# Designing a minibinder against phosphohistidine phosphatase

The target is a phosphohistidine phosphatase, an enzyme that removes phosphate from modified histidines.

Target sequence: MKKLLLIRHAKATQESGYTDFERPLTDKGVKGAEAMAQHLLEKGIIPQAFVTSPALRTHTTANIFTDTLKLNESTIIKDIYEAGESTLLRVISELPADQDFIALVGHNPAVAQVLYTLSSALKEVPPGTVALIEFDLDSWQEIYEDSGKLTYYDNPKL

Starting design, a 64-residue minibinder: KKKKVLMIASIYDKDDPEDVKKLIELLEEVAKSQGYEVKKTFVQDDDSPNPNYLEVALYVEKEV

Predicted starting complex, target first:
């Protein structure tokens, strides 16, 4: 049994003066991520580890979750930044075999594409969306199209 | 066996919501011309640094 918590980073600033890599979260984005993390805590949905893109907006989002859930700091995986769907699927297939429940904080379009490919879920993926996919599989490398079931979904716009 | 595709495009909507509607209709028409059935369409926040962009997500599938 493997569980993947897919997260699109929270709302980031669109103000000029930042490189894309360094765009920080807005105040609304921070509050949205805090609410999403609190909802996970209340539901007892606690990953063993977080992995994230190195971009400021994804890393900051991951830190809000790990702080709220009392987890170790997230691990940076450089390939998540600007990943296409196939790259993100490869990253997921290479996750540590000894961890059965991992959260990944990434970017659209790849996060939304992977959610659809793995689960057939017809759900919007705005910034801050949290989606839990459960796989009746023993390894991350066995994950394939429609091998997962969406079992939890939340977003800050609700 | 079904092939699933999620098409995502950024749409500029600063001053003309009709352009957003027309672009969505065009994207759906292209998907249909390729043999896809459109399952769902969402309009959501874009991650670009320009606030005038929206993100259109088009969920499509076809038998293969």
């Amino acid at each position: 049994m493997k569980k993947l918590l897919l997260i699109r980073h929270a709302k980031a600033t669109q103000e000029s003066g930042y490189t894309d890599f360094e765009r920080p979260l807005t105040d609304k984005g921070v509050k949205g991520a805090e609410a999403m993390a609190q909802h996970l805590l209340e539901k007892g949905i606690i990953p063993q580890a977080f992995v994230t893109s190195p971009a400021l907006r994804t890393h900051t989002t991951a830190n809000i979750f790990t702080d709220t859930l009392k987890l170790n700091e997230s691990t940076i995986i450089k390939d998540i930044y600007e990943a296409g769907e196939s790259t993100l699927l490869r990253v997921i297939s290479e996750l540590p075999a000894d961890q059965d429940f991992i959260a990944l904080v990434g970017h659209n379009p790849a996060v939304a594409q992977v959610l659809y490919t793995l689960s057939s879920a017809l759900k919007e993926v705005p910034p801050g969306t949290v989606a839990l996919i459960e796989f009746d599989l023993d390894s991350w490398q066995e994950i394939y199209e429609d091998s997962g079931k969406l079992t939890y979904y939340d977003n800050p716009k609700l | 066996k079904k092939k699933k595709v999620l098409m995502i495009a950024s749409i500029y909507d600063k001053d003309d919501p009709e352009d957003v509607k027309k672009l969505i209709e065009l994207l759906e028409e292209v998907a249909k011309s390729q043999g896809y059935e459109v399952k769902k369409t969402f309009v959501q926040d874009d991650d670009s640094p320009n606030p005038n962009y929206l993100e259109v997500a088009l969920y499509v599938e076809k038998e293969v």

The site includes a basic pocket around target R8, H9, R23 and R57, a helix carrying target P109, A112, Q113 and Y116, and the loop from target S120 to P127. All structures and binding effects here come from computation, not experiment.

Each variant is made from the working design, meaning the best one so far. Residues belong to the binder unless marked as the target's.

## I8L/D46Y/P51F

I8, on the first strand, rests against target P109. In the binder's loop, D46 grazes target R8, K11 and Q14, and P51 leans on target Q14. Predicted binding is about the same, so the starting design stays. L8 keeps its contact, while neither aromatic ring finds a steady partner, suggesting that the extra bulk goes unused.

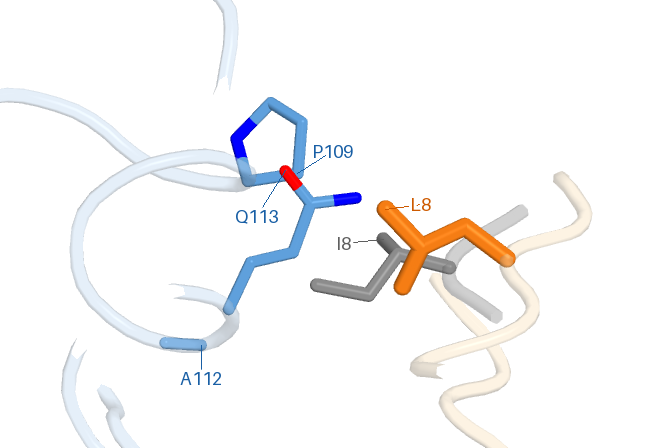
I8L near target P109, A112 and Q113, with the old side chain gray, the new one orange and target residues blue. In every panel, a dashed line is a polar contact in that particular model; the text goes by what most predictions agree on, which may be fewer bonds.

## L6F/K40G/D47E

First-strand L6 sits on target A112 and Q113, and second-strand K40 on target L122. Loop residue D47 pairs with target R23 and R57 and hydrogen-bonds to target H9. The predicted effect is negative. F6 loses a backbone hydrogen bond, G40 loses contact, and E47 trades target R23 for R8. The longer acid may fit the pocket less well, though any of these losses could matter.

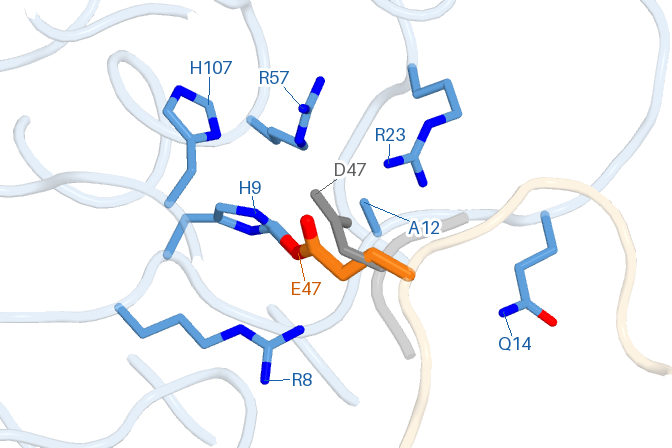
D47E among target R8, H9, R23 and R57.

## K2Y/K40I/E61K

K2 brushes target E145, K40 meets target L122, and third-strand E61 skims target Y116. By the model, this variant is far less likely to bind. It has no reliable placement, so contacts cannot explain the drop.

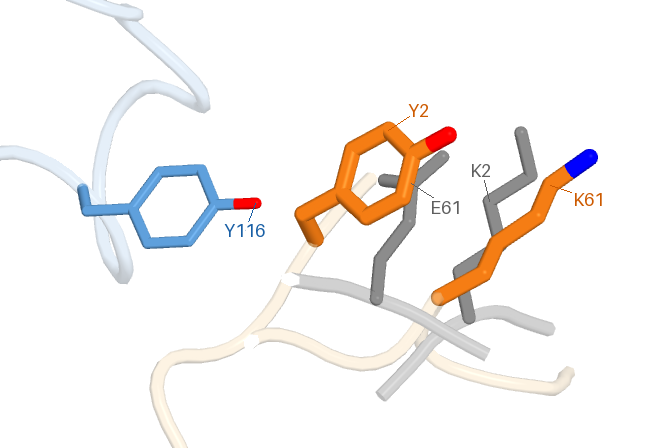
K2Y/E61K near target Y116, laid onto the working design's pose.

## K4M/F42R/D47Q

First-strand K4 forms salt bridges with target E145 and D146, second-strand F42 covers target L122 to E124, and D47 occupies the pocket. The modelled interaction gets weaker. The binder shifts, M4 has no steady contact, R42 reaches target A112, and Q47 moves toward target K11 and A12. Losing charge pairs at both ends of the interface is a plausible cause.

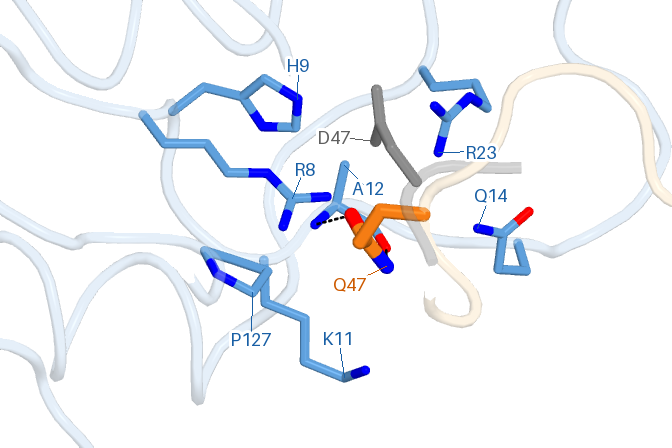
D47Q with target K11, A12, R23 and P127.

## S10T/D19L/K39L

S10 and helix residue D19 have no steady target contact, while second-strand K39 lies against target L122. The predicted effect is neutral, and nothing is kept. L39 makes the same contact, which suggests that it needs no charge.

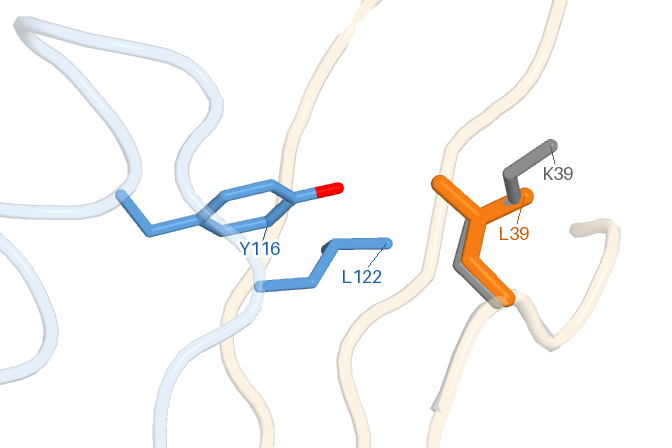
K39L beside target Y116 and L122.

## K4F/L6I/D47L

K4 and D47 supply salt bridges, and L6 lies on the target helix. These changes are expected to hurt. In a shifted pose, F4 and I6 lie along that helix and L47 meets target P126. The added hydrophobic contact apparently cannot replace the charge pairs.

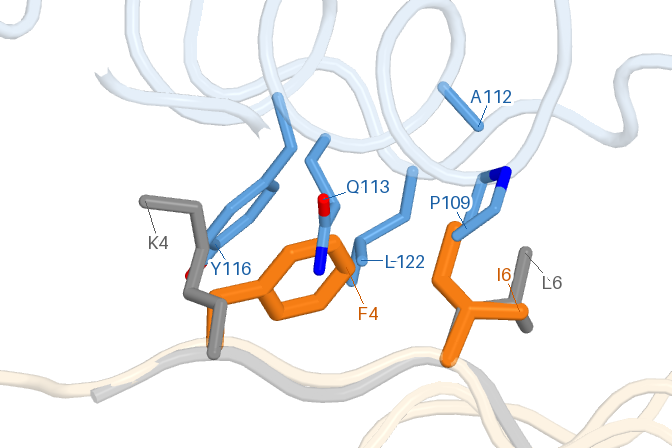
K4F/L6I near target Q113, Y116 and L122, with the old binder laid onto the new pose.

## F42L/N50D/E55D

F42 covers target L122 to E124, loop residue N50 grazes target Q14, and third-strand E55 bonds to target R8 and N108. Modelled binding holds level, so the working design stands. L42 touches only target E124 and the shorter D55 disengages, but D47 picks up target R8, perhaps compensating.

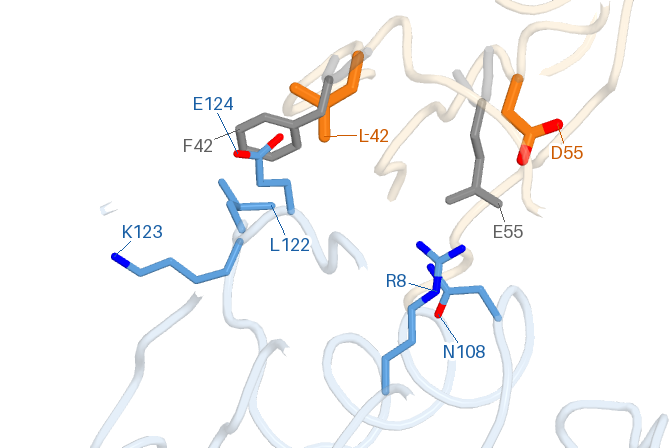
F42L/E55D with target R8, N108 and L122 to E124.

## D46K/N50D/Y53E

All three are loop positions: D46 lightly touches target R8, K11 and Q14, N50 brushes target Q14, and Y53 has no steady partner. The set is predicted to improve binding and becomes the working design. The D50 backbone now hydrogen-bonds to target Q14 and K4 to target S120, while K46 and E53 contribute little contact. Other bonds disappear, including the E55 salt bridge, so the contacts do not clearly explain the gain.

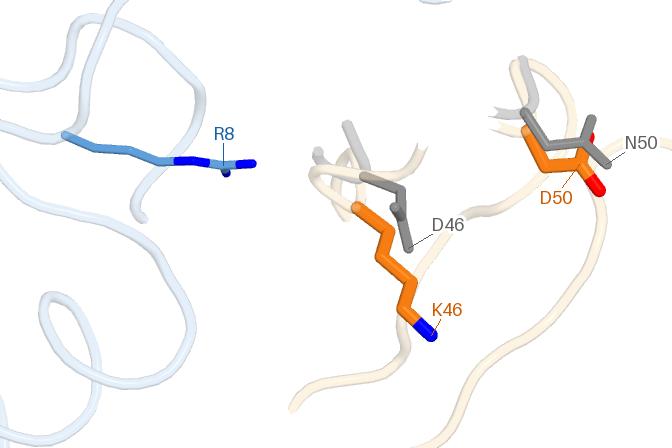
D46K/N50D with target R8.

## F42Y/P49L/E61F

F42 lies across target L122 to E124, whereas P49 and E61 only skim target Q14 and Y116, respectively. The predicted effect is strongly negative. No dependable pose emerges, leaving the cause open, although this is another steep drop involving E61.

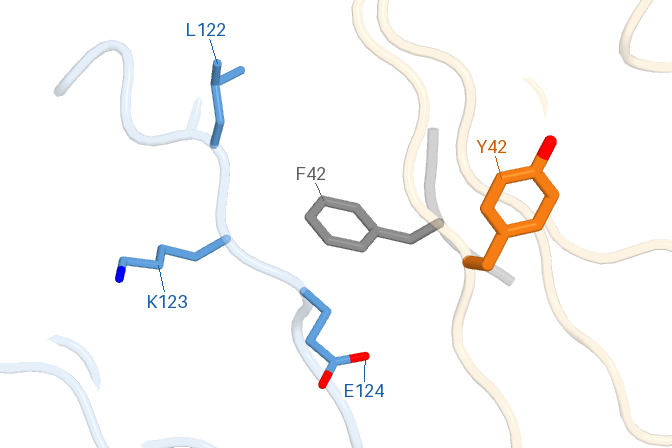
F42Y by target L122, K123 and E124, laid onto the working design's pose.

## K40R/F42H/K46R/E55L

K40 and F42 share target L122, K46 grazes target R8 and Q14, and E55 now scarcely reaches target N108. The modelled interaction gets much weaker. R40 bonds to the backbone of target L122, H42 retains only target E124, and R46 and L55 add little. K4 also loses its bridge to target E145. Similar losses were tolerated in the F42L variant, so they are an incomplete explanation.

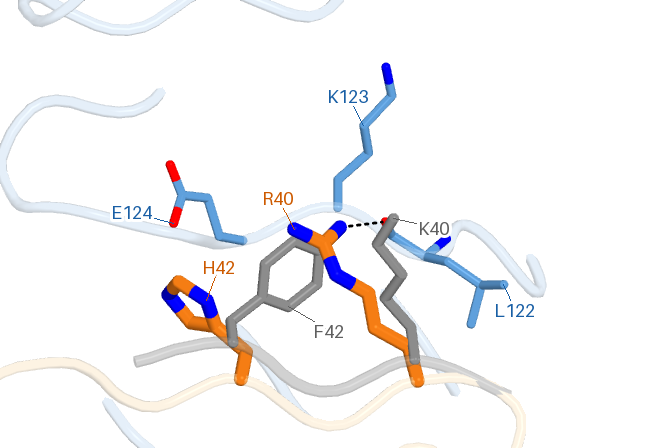
F42H/K40R beside target L122, K123 and E124.

## L6N/V60I/E61Y

L6 rests on target A112 and Q113, and the V60 backbone bonds to target Y116, which E61 brushes. This combination is expected to hurt badly. The binder cannot be placed reliably. Polar asparagine may suit the helix face poorly, but losing E61 is also a candidate.

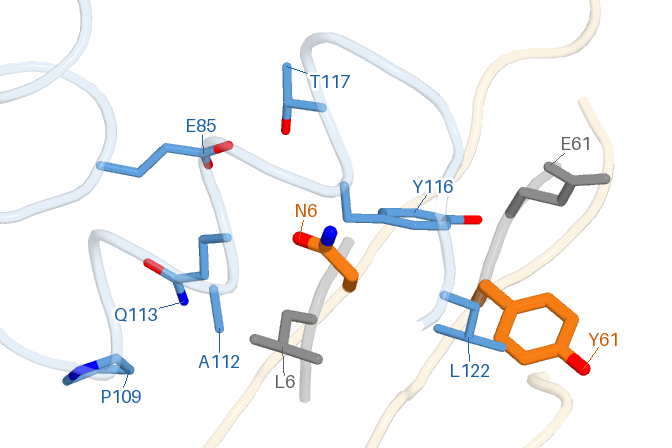
L6N/E61Y with target A112, Q113 and Y116.

## K2E/L6V/S48V

K2 skims target E145, L6 contacts the target helix, and the S48 backbone bonds to target Q14. Predicted binding hardly moves, and the changes are dropped. V6 keeps the helix contacts and adds target Y116, V48 leans on target Q14, and E2 stays peripheral. D47 loses its bonds to target H9 and R57, so gains and losses may cancel.

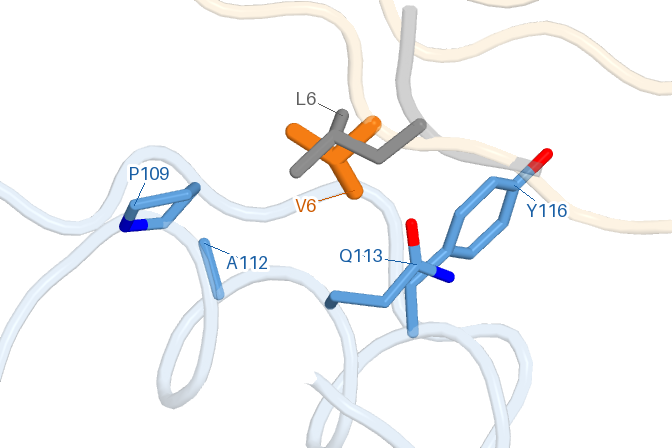
L6V against target P109, A112, Q113 and Y116.

## K40Y/Q44M/D47R

K40 touches target L122, second-strand Q44 bonds to the backbone of target V125, and D47 pairs with target R23 and R57. The model makes binding much less likely and offers no trustworthy pose. Repulsion between R47 and the pocket's arginines is a reasonable guess.

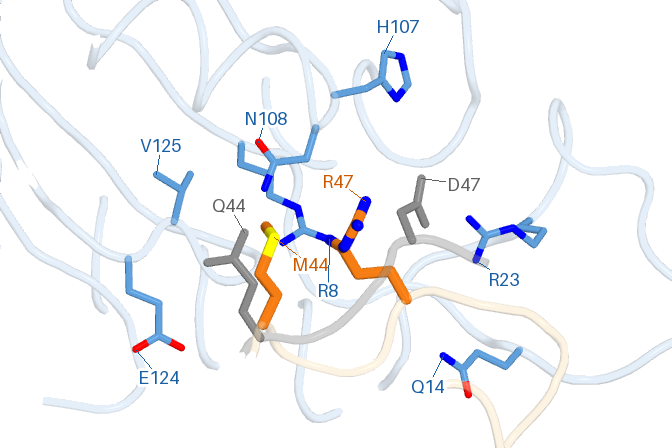
D47R/Q44M near target R8, R23 and V125.

## L6Y/K40S/K46R

L6 sits on target A112 and Q113, K40 on target L122, and K46 just reaches target R8 and Q14. The changes are predicted to impair binding. Y6 adds target P109, S40 keeps its partner, and R46 has no steady contact. These contacts give no clear reason, though both variants with a ring at position 6 fare worse.

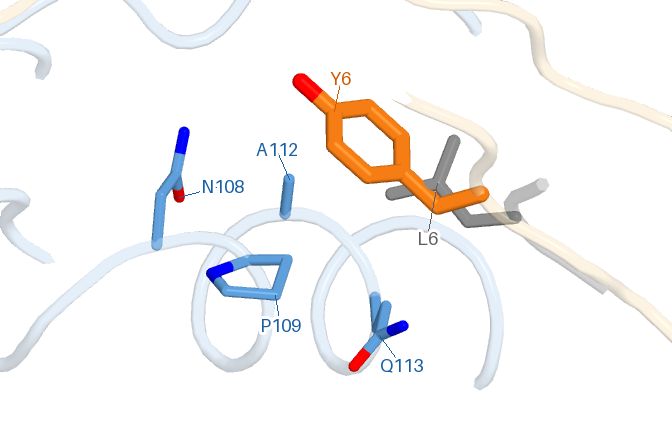
L6Y beside target P109, A112 and Q113.

## D47E/P51Y/E61S

D47 engages target H9, R23 and R57, P51 leans on target Q14, and E61 grazes target Y116. A large negative effect is predicted. There is no reliable pose to inspect, but both D47E and replacements of E61 have already appeared in weaker variants.

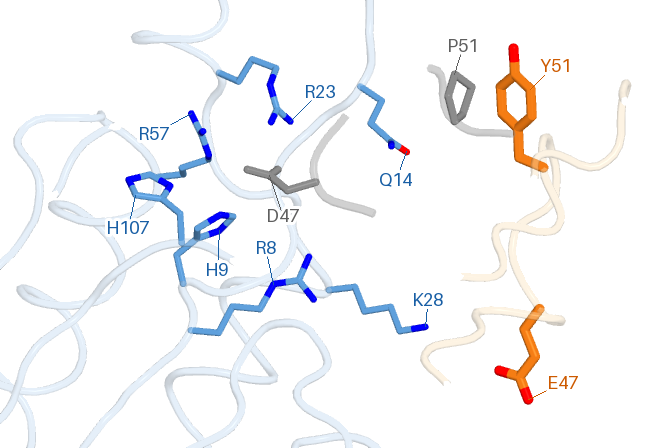
D47E/P51Y near target H9, Q14, R23 and R57, laid onto the working design's pose.

## L6P/K46Y/D50L/E61Q

L6 lies on the target helix, the D50 backbone bonds to target Q14, and K46 and E61 make only glancing contacts. Modelled binding weakens sharply. P6 touches target Q113 and Y116, L50 keeps the backbone bond, and Y46 and Q61 remain marginal. With so little contact lost, the cause may lie within the binder: proline lacks the backbone NH used in strand pairing.

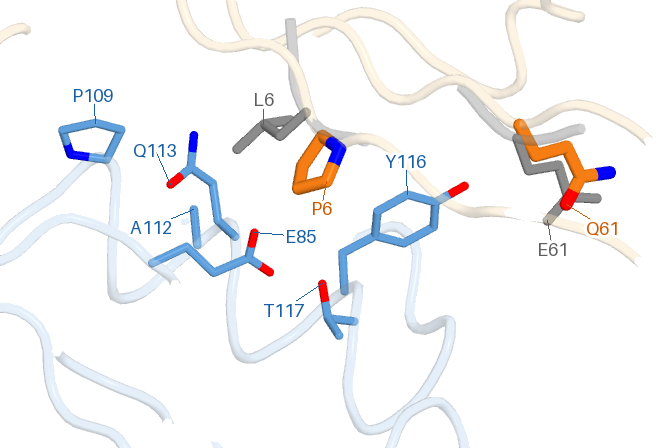
L6P/E61Q with target A112, Q113 and Y116.

## V5E/K39L/Q44D

First-strand V5 brushes target Y116, K39 rests on target L122, and Q44 bonds to the backbone of target V125. The predicted effect is positive, making this the working design. D44 forms a salt bridge with target R8 and touches target P126, while E5 and L39 keep the earlier contacts. K4 and K46 gain hydrogen bonds too. Another acid at the basic pocket is an appealing explanation, especially as K39L appeared in a neutral variant, but Q44D is never tested alone.

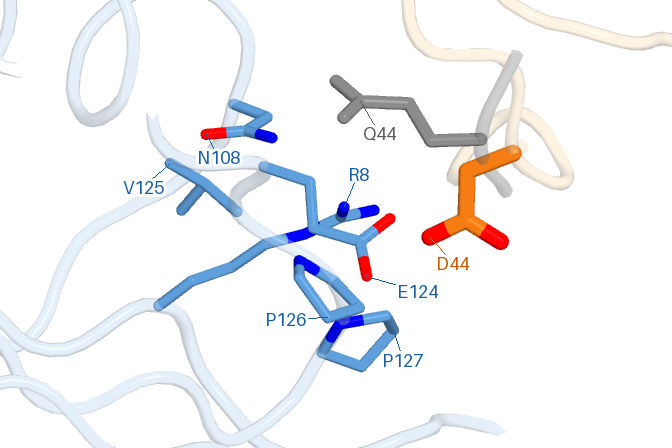
Q44D among target R8, V125 and P126.

## K4Q/L6I/Y59D/E61A

K4 bonds to target T117, S120 and D146, and L6 meets the target helix. Third-strand Y59 lies against target Y116 and L122 and bonds to the backbone of target K123, while E61 has no steady contact. The variant is predicted to impair binding severely. No convincing pose remains. Replacing a well-seated ring with a small acid while removing the K4 charge could plausibly undo this side of the interface.

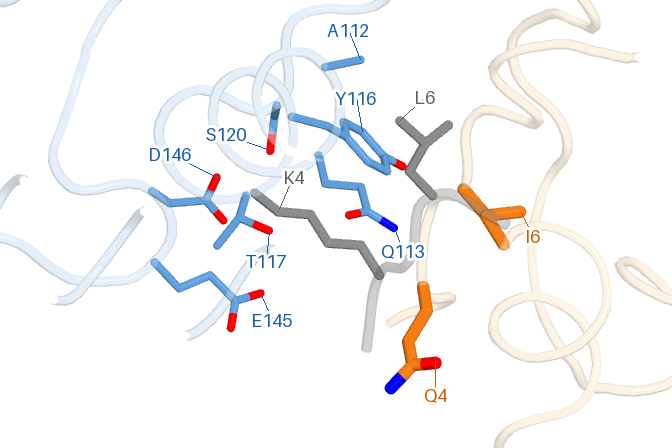
K4Q/L6I near target Q113, Y116 and D146, laid onto the working design's pose.

## S10T/D19E/L23G/V30I

S10 is on the first strand and the others are in the binder's helix, none in steady contact with the target. The modelled interaction gets stronger, and the changes are kept. The new residues make no steady contacts either, so any explanation, such as an adjustment of the fold, is speculative.

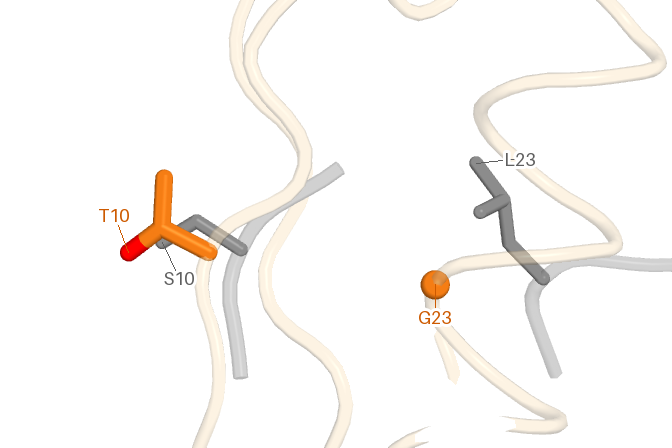
S10T/L23G, with no target residue close enough to draw.

## The resulting design

The best design overall carries V5E/S10T/D19E/L23G/V30I/K39L/Q44D/D46K/N50D/Y53E. By the model, it is far more likely to bind than the start, and its interface is confidently predicted.

Final sequence: KKKKELMIATIYDKDDPEEVKKGIELLEEIAKSQGYEVLKTFVDDKDSPDPNELEVALYVEKEV

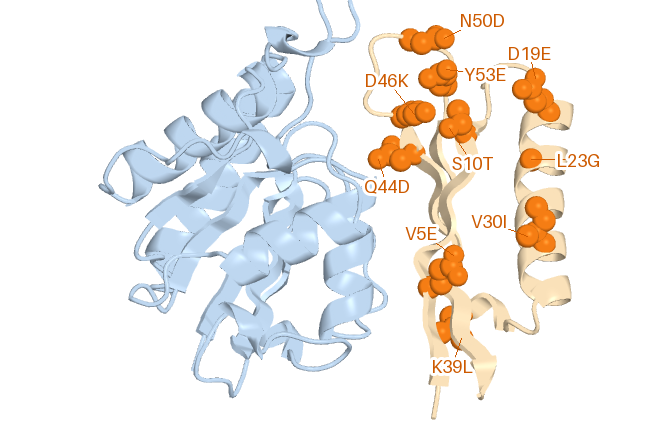
The final complex, with the target pale blue, the binder pale orange and side chains that differ from the start as orange spheres.

## What this target wants from a binder

The predictions favor complementary charges at both ends of the interface: aspartate at 47 for target H9, R23 and R57, and lysine at 4 for target E145 and D146. Further acids near the pocket appear welcome. D45 pairs with target K11 in the final model, although the D44 salt bridge does not persist there.

Between those ends, they favor medium-sized aliphatic side chains at 6 and 8 on the target helix, leucine or lysine at 39 against target L122, and tyrosine at 59 against target Y116 and L122. Position 42 accommodates phenylalanine or leucine. Backbone bonds from K46 and S48 to target Q14, and from V60 to target Y116, round out the fit.

Since changes always come in groups, the cautions are inferences. The predictions argue against replacing K4, D47 or Y59, and against an aromatic residue, asparagine or proline at 6. They also favor keeping K40 and E61 despite their modest contacts: every variant altering K40 is predicted to bind worse, and every one altering E61 far worse.